Scientist: The target is a thymidylate kinase-like domain-containing protein from Bacillales: MTTRPKQLIIIDGMPGSGKTTCASSAAELLTSRGVANRCILELEENHPLFIRGYEFTSLADEDQAELFTIQLEAVFRRFVEERLGSGDEVTVIESVLFQDAVSCAHHMGMALPELIKLTASLQEILAALNPVLIYFYQPDVEAQWRFICSVRGNEWGPVSLHTDEDFREAAALWSGSQAFVRSVVDVWDIPKLVIENKDYRWAEYKQRVGGFIEEQVINVY

The starting nanobody is: QVQLQESGGGLVQAGGSLRLSCAASGSILGIDSMGWYRQAPGKQRELVAVIEGGSTKYADSVKGRFTISRDNAKNTVYLQMDSLRPEDTAVYYCNAQLFSPIIDGYWGQGTQVTVSS

Here is the predicted structure of the unmutated complex.
């Protein structure tokens, strides 16, 4: 039996996109097809892609931006090396590349040229795992934050999402980072599925994700 | 970007009180929780109190003596420190945990609290 190349399924998008459920469903599908897999959810204890032991106050500061970049590259390289040496055929990660790493750097004030370089570097590091991307794009960011609060309450996350202005500010912040991320996703030369969530049709999205995984990961002979 | 401004530290006699403030400004939508940590010389930084949504959590060593509170209109958290002891002497740091867990969030510059015998 020939050994298949290692693959990485990246599931990403802004908060409230259903990424955790999508990642769990992907792992279940892989397991049902006899594909050895490891699913690493955003909130996994001792997550291998998180930076610890460093204190950041602003990534507008060039020295802090450099330190952040060096440490993030180091954990991503270590992750890739470990995954290549593992018994798993497929690794599933969710949120960590775009929602967490790239959007966090953007929100913390990293200058655009440095953010572009960081993003390109992480893409290059991950290439050894033959990544595919499932990306949830949110066309109406303000509606998304109102939806999140309607499900989780107004005390979820940011402490001041009560007024129309609060929601406009949330939408402005996340629209900015999502626009940058979408520009990266659009030109990233890997197999990808972009789901634009206009109407929260989760059952339809789940079917499209399953089909993509069958075509791009399971049936790759 | 988020900026954290701390105030209220200083020198106080044992049994006294201090109130620390930490105001968050800038793009605060990335903040999931805010809290206070402290670090005495030669020791590791330890959690003192944190407020997340409607819930509060305290270190056992300060429970009943310290109270964390929040003014959402000002995006400010407070640490009311009563019945202060010499062992409370430390640099107190405000921390804002980001929505993203990729790092340990934002840290303030720290404010010295010194409790004399």
């Amino acid at each position: 039996m020939t050994t298949r190349p290692k693959q990485l399924i990246i599931i990403d998008g802004m908060p409230g996109s259903g990424k955790t459920t999508c990642a769990s469903s992907a792992a279940e599908l892989l397991t049902s097809r006899g594909v050895a897999n490891r699913c690493i959810l955003e909130l996994e204890e001792n997550h291998p892609l998180f930076i610890r032991g460093y204190e950041f106050t602003s990534l507008a500061d060039e020295d802090q931006a450099e330190l952040f970049t060096i440490q993030l590259e180091a954990v991503f390289r270590r992750f890739v090396e470990e995954r290549l040496g593992s018994g798993d055929e497929v690794t599933v990660i969710e949120s960590v590349l775009f929602q967490d790493a790239v959007s966090c750097a953007h929100h913390m004030g990293m200058a655009l040229p440095e953010l572009i370089k960081l993003t390109a570097s992480l893409q290059e590091i991950l290439a050894a795992l033959n990544p595919v991307l499932i990306y949830f794009y949110q066309p109406d960011v303000e509606a998304q934050w109102r939806f999140i609060c309607s499900v989780r309450g107004n005390e979820w996350g940011p402490v001041s999402l009560h007024t129309d202005e609060d929601f406009r500010e949330a939408a402005a912040l996340w629209s900015g980072s999502q626009a940058f991320v979408r520009s990266v996703v659009d030109v990233w030369d890997i197999p990808k599925l972009v789901i634009e969530n206009k109407d929260y049709r989760w059952a339809e999205y789940k079917q499209r994700v399953g089909g993509f995984i069958e075509e791009q990961v399971i049936n790759v002979y | 970007q988020v900026q954290l401004q701390e105030s209220g530290g200083g020198l106080v006699q044992a049994g006294g009180s201090l109130r620390l403030s930490c105001a968050a400004s800038g793009s605060i939508l990335g903040i999931d929780s805010m809290g206070w940590y402290r670090q005495a010389p030669g020791k590791q930084r330890e959690l003192v109190a944190v407020i997340e949504g409607g819930s509060t959590k305290y270190a056992d060593s300060v429970k009943g003596r310290f109270t964390i509170s929040r003014d959402n209109a000002k995006n400010t958290v407070y640490l009311q420190m009563d019945s202060l002891r010499p062992e409370d002497t430390a640099v107190y740091y405000c921390n804002a945990q980001l929505f993203s867990p990729i790092i340990d969030g934002y840290w303030g510059q720290g404010t010295q609290v010194t409790v004399s015998s």

Colleague: All the structures and outcomes here are computed predictions, plausible but not confirmed by measurement.

Scientist: What does G54->L do in the binder's CDR2?

Colleague: It is predicted to be tolerated. Glycine only grazes target E155, whereas leucine rests against it. The added contact brings no clear benefit, so the starting design stays.

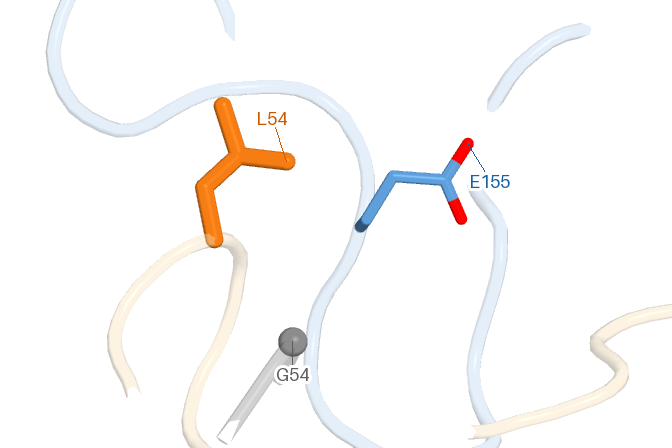
G54->L beside target E155, with the old side chain gray, the new one orange and target residues blue. Throughout, dashed lines are the polar contacts of just the one model drawn; the text goes by what most predictions agree on, which may be fewer bonds.

Scientist: And S27->N, in CDR1?

Colleague: Predicted binding is unchanged, and serine stays. Its contact with target L173 gives way to a faint one between asparagine and target H107. Binder R70 gains a hydrogen bond to the backbone of target G157, which may compensate.

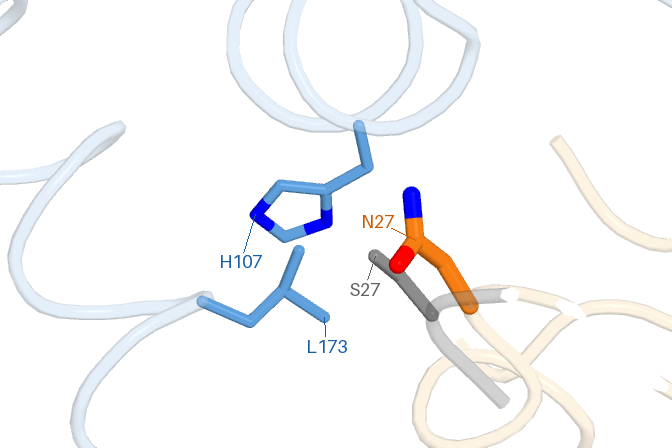
S27->N with target H107 and L173.

Scientist: What about F99->D/G105->I, in CDR3?

Colleague: Predicted binding is weaker, so neither is kept. Binder F99 originally lies against target P15 and W156, while G105 skims target F56. The variant cannot be placed reliably. A charge probably suits those nonpolar rings poorly, but either substitution could be responsible.

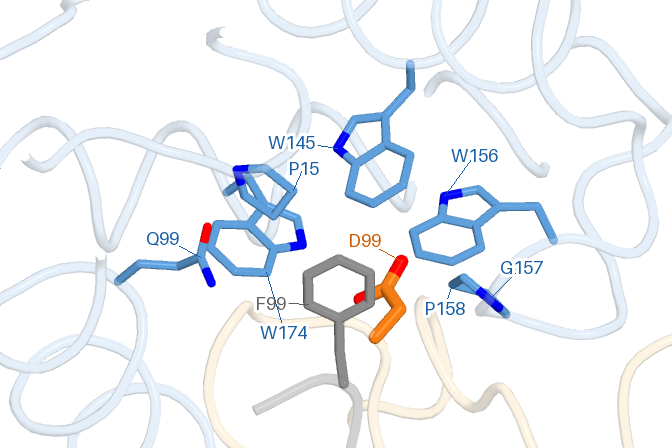
F99->D laid onto the earlier design's pose, with target P15, W145, W156 and W174.

Scientist: How does S100->P fare in the same loop?

Colleague: It is predicted to be damaging and is dropped. Serine touches target D100 and hydrogen-bonds to it. Proline lacks both the hydroxyl and the backbone NH, and restricts the loop's shape. That could explain the loss, though its own contacts are uncertain.

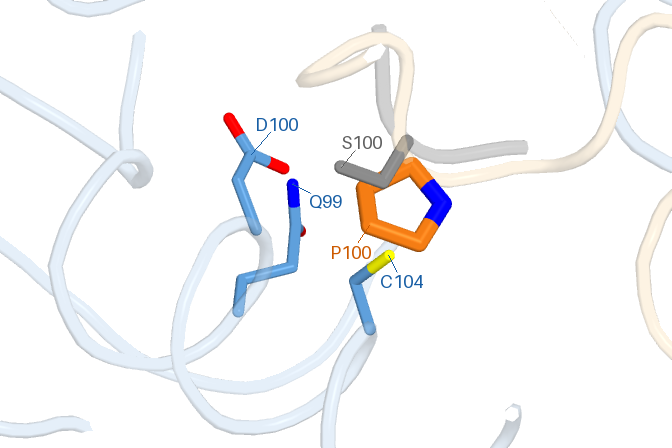
S100->P with target Q99, D100 and C104.

Scientist: And I102->W, further along CDR3?

Colleague: Predicted binding is reduced, so isoleucine stays. It nestles among target F50, L72, D100, A101 and C104, with its backbone hydrogen-bonded to target I51 and R52. No dependable arrangement emerges for tryptophan, which is probably too large for this pocket.

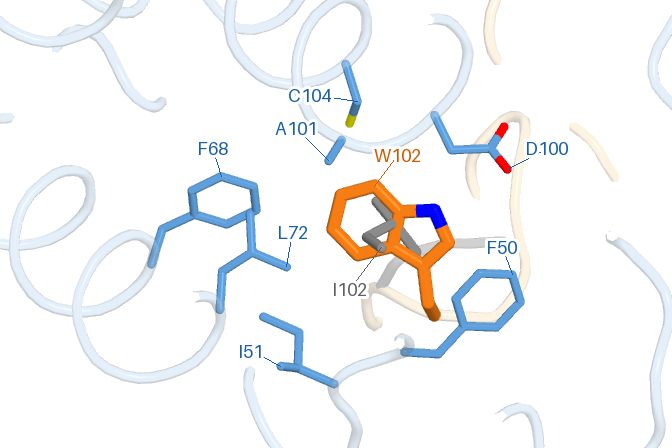
I102->W among target F50, F68, L72, A101 and C104.

Scientist: What happens with L98->I, also in CDR3?

Colleague: This is predicted to be tolerated, but is not carried forward. Leucine lightly brushes target C104 and M108, and isoleucine brushes only C104. With so little contact, the branching probably matters little.

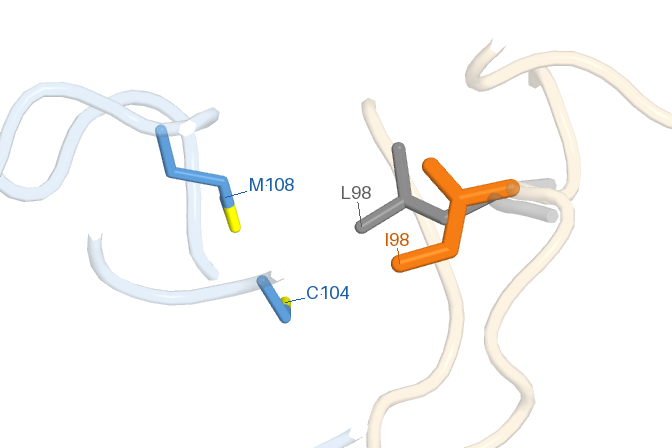
L98->I with target C104 and M108.

Scientist: How about D104->G in that loop?

Colleague: Predicted binding is weaker, and aspartate stays. Binder D104 forms a salt bridge with target R52. Glycine removes the charge and may loosen the loop, although how this variant sits is unclear.

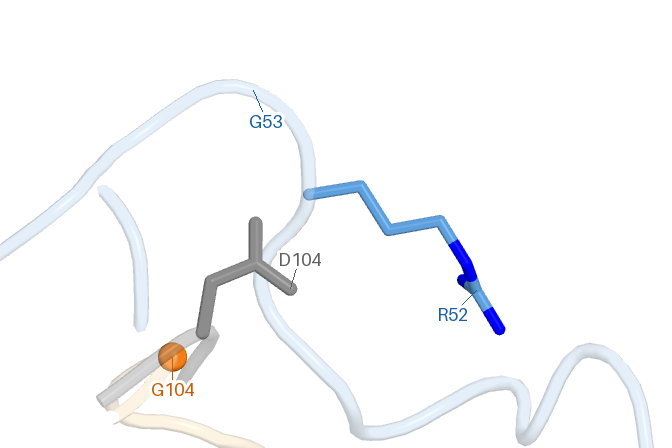
D104->G with target R52 and G53.

Scientist: What does L29->M/D104->Q do across CDR1 and CDR3?

Colleague: The pair is predicted to be damaging and is set aside. Binder L29 originally leans on target L161, E169 and A170. The new contacts are unresolved, but neutral glutamine cannot keep the salt bridge to target R52. Methionine may also contribute to the loss.

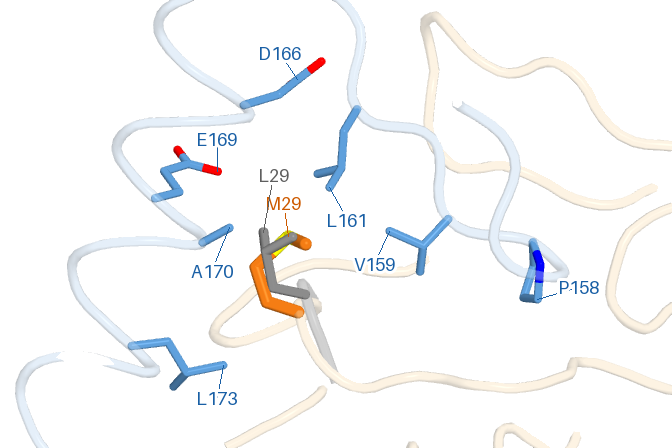
L29->M with target L161, E169, A170 and L173.

Scientist: And G105->D alone, in CDR3?

Colleague: Predicted binding is reduced, so glycine stays. Its slight contact with target F56 does not explain this, and the variant has no reliable placement. Perhaps the loop needs glycine's flexibility, which would also fit the earlier design containing G105->I.

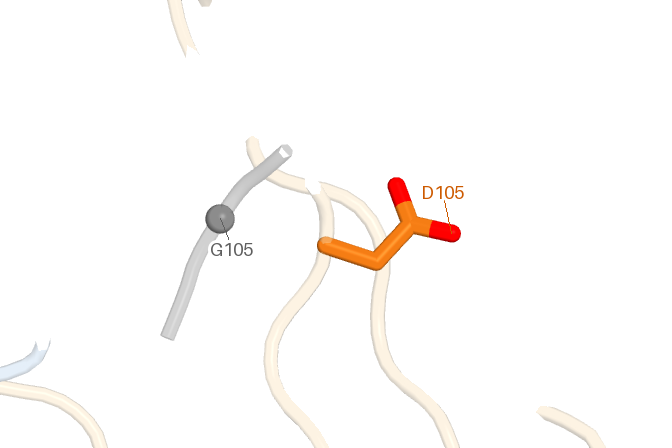
G105->D, with no target residue close enough to be drawn.

Scientist: What about S100->F/D104->N, both in CDR3?

Colleague: Together they are predicted to be damaging, and neither is kept. They remove the small polar side chain beside target D100 and the charge facing target R52. The resulting geometry is uncertain, and their effects cannot be separated.

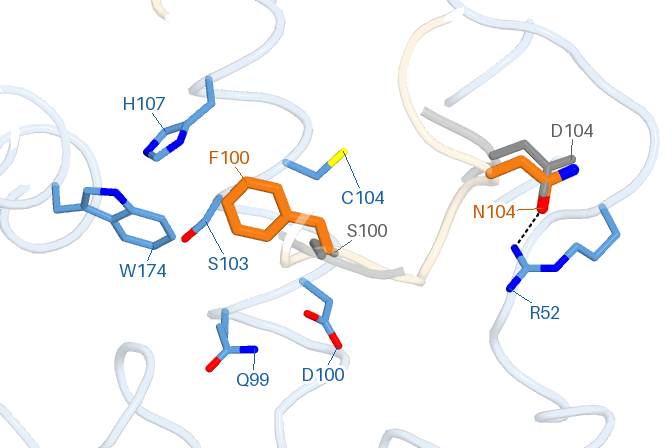
S100->F/D104->N with target R52, D100, C104 and H107.

Scientist: Back in CDR1, what does S27->T do?

Colleague: Predicted binding is improved, making this the best design so far. Threonine keeps serine's contact with target L173. New backbone hydrogen bonds join binder G30 to target S160 and binder D32 to target P158, although D32 also approaches the like-charged target E155. Threonine's branched side chain may favor a loop shape that fits better.

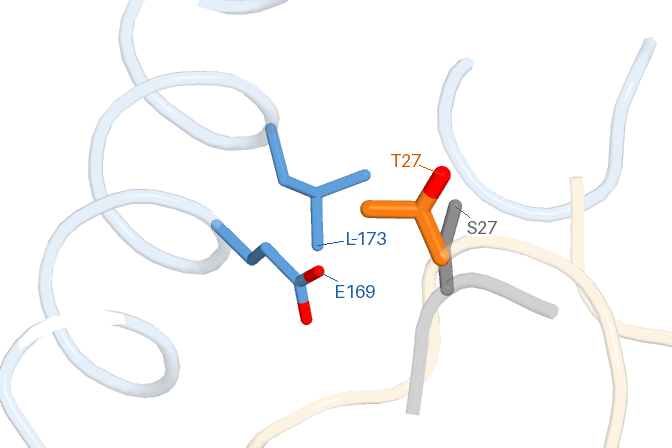
S27->T with target E169 and L173.

Scientist: With T27 in place, how does G30->I fare in CDR1?

Colleague: It is predicted to be advantageous and is carried forward. Glycine's backbone bond to target S160 gives way to isoleucine lying against target H107. Binder A24 and I31 now meet target P158, and the I31 backbone hydrogen-bonds to target W156. Binder D32 loses its contacts with target P158 and S160, but also escapes target E155. The loop appears to resettle, so added packing and reduced repulsion may both help.

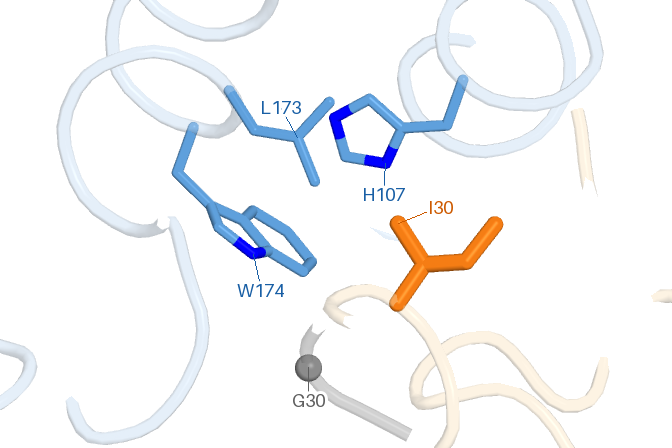
G30->I with target H107, L173 and W174, the old binder laid onto the new pose.

Scientist: What comes of I102->T/I103->V in CDR3?

Colleague: Predicted binding is stronger, and both join the best design so far. Binder T102 keeps the backbone bonds to target I51 and R52 and still touches target F68, A101 and C104. It gives up packing against target F50, L72 and D100, but gains hydrogen bonds to the backbone of target D100 and A101. Binder V103 retains target F56, F68 and M108 as neighbors and adds I51. The pocket's backbone groups plausibly suit a small hydroxyl-bearing residue, though neither substitution can be credited alone.

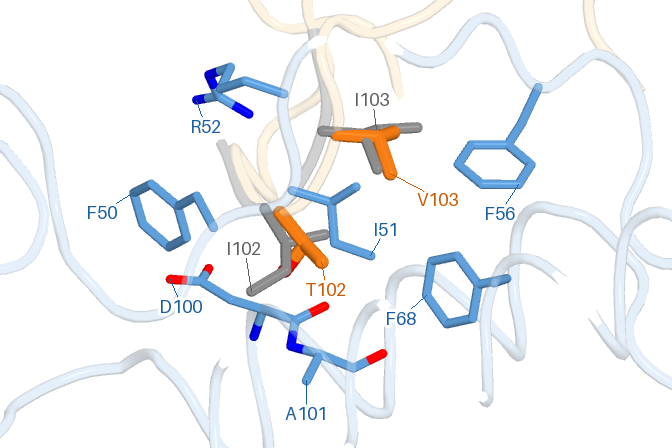
I102->T/I103->V with target I51, R52, F56, F68, D100 and A101.

Scientist: And L29->E in CDR1?

Colleague: Predicted binding is much weaker, so leucine stays. It sits against target E169 and A170, with a backbone hydrogen bond to target W174. Glutamate merely grazes target V159 and L173. The backbone bonds from binder I31 to target W156 and binder D32 to target R152 disappear, as does binder R45's salt bridge with target E155's more distant counterpart, E55. Repulsion from target E169, together with lost nonpolar packing, may shift the binder.

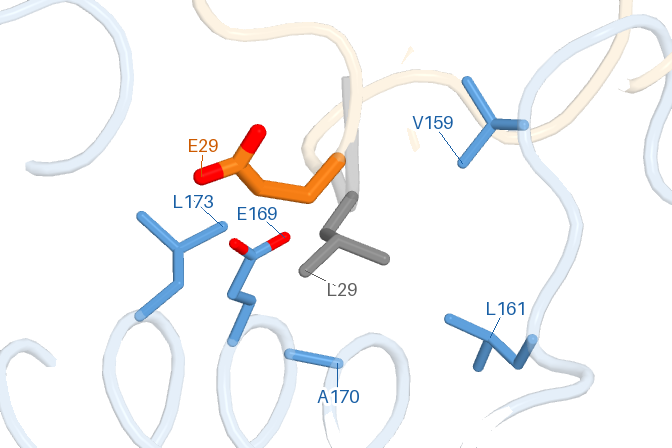
L29->E with target V159, E169, A170 and L173.

Scientist: How does I31->V do in the same loop?

Colleague: Predicted binding is unchanged, and I31 stays. Valine preserves the backbone bond to target W156 and the packing against target P158, so isoleucine's extra carbon seems dispensable. Binder R70 gains a hydrogen bond to the backbone of target E155, without evident benefit.

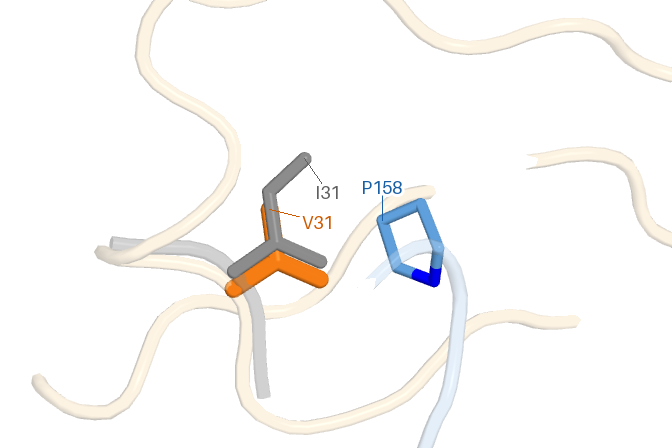
I31->V with target P158.

Scientist: What about F99->S in CDR3?

Colleague: It is predicted to be severely damaging and is discarded. Phenylalanine is surrounded by target P15, W145, R152, W156 and W174, while serine hardly reaches W174. Binder I28 gains contact with target V159, but binder I30 leaves target L173, and CDR1 loses its backbone bonds to target W156 and R152. The ring probably fills an aromatic pocket and thereby helps seat CDR1 too.

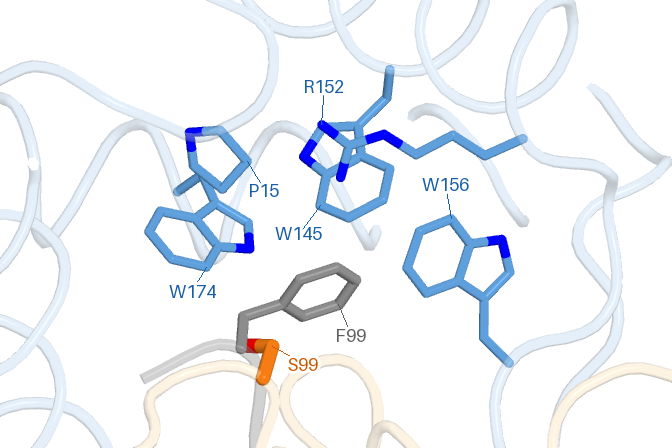
F99->S with target P15, W145, R152, W156 and W174.

Scientist: Which design is best overall?

Colleague: The one carrying S27->T/G30->I/I102->T/I103->V. Its predicted binding is far stronger than the starting design's, with moderate confidence in the modelled interface.

Its sequence is: QVQLQESGGGLVQAGGSLRLSCAASGTILIIDSMGWYRQAPGKQRELVAVIEGGSTKYADSVKGRFTISRDNAKNTVYLQMDSLRPEDTAVYYCNAQLFSPTVDGYWGQGTQVTVSS

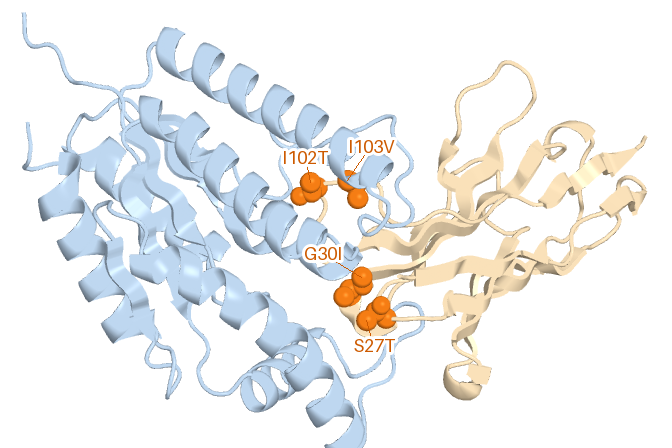
The final complex, with the target pale blue, the binder pale orange and side chains that differ from the start as orange spheres.

Scientist: So what does this target want from a binder?

Colleague: The predictions favor a closely fitted CDR3. That means aromatic F99 among the target's tryptophans, small polar S100 beside target D100, and acidic D104 facing target R52. The compact binder pair T102 and V103 combines hydrogen bonds to the target's backbone with nonpolar packing.

In CDR1, they favor threonine at 27 against target L173, nonpolar leucine at 29 by target A170, and isoleucine at 30 against target H107. Either isoleucine or valine serves at 31, beside target P158.

They argue against an acid at binder position 29 or 105, losing the ring at 99, proline at 100, tryptophan's bulk at 102, and removing the charge at 104.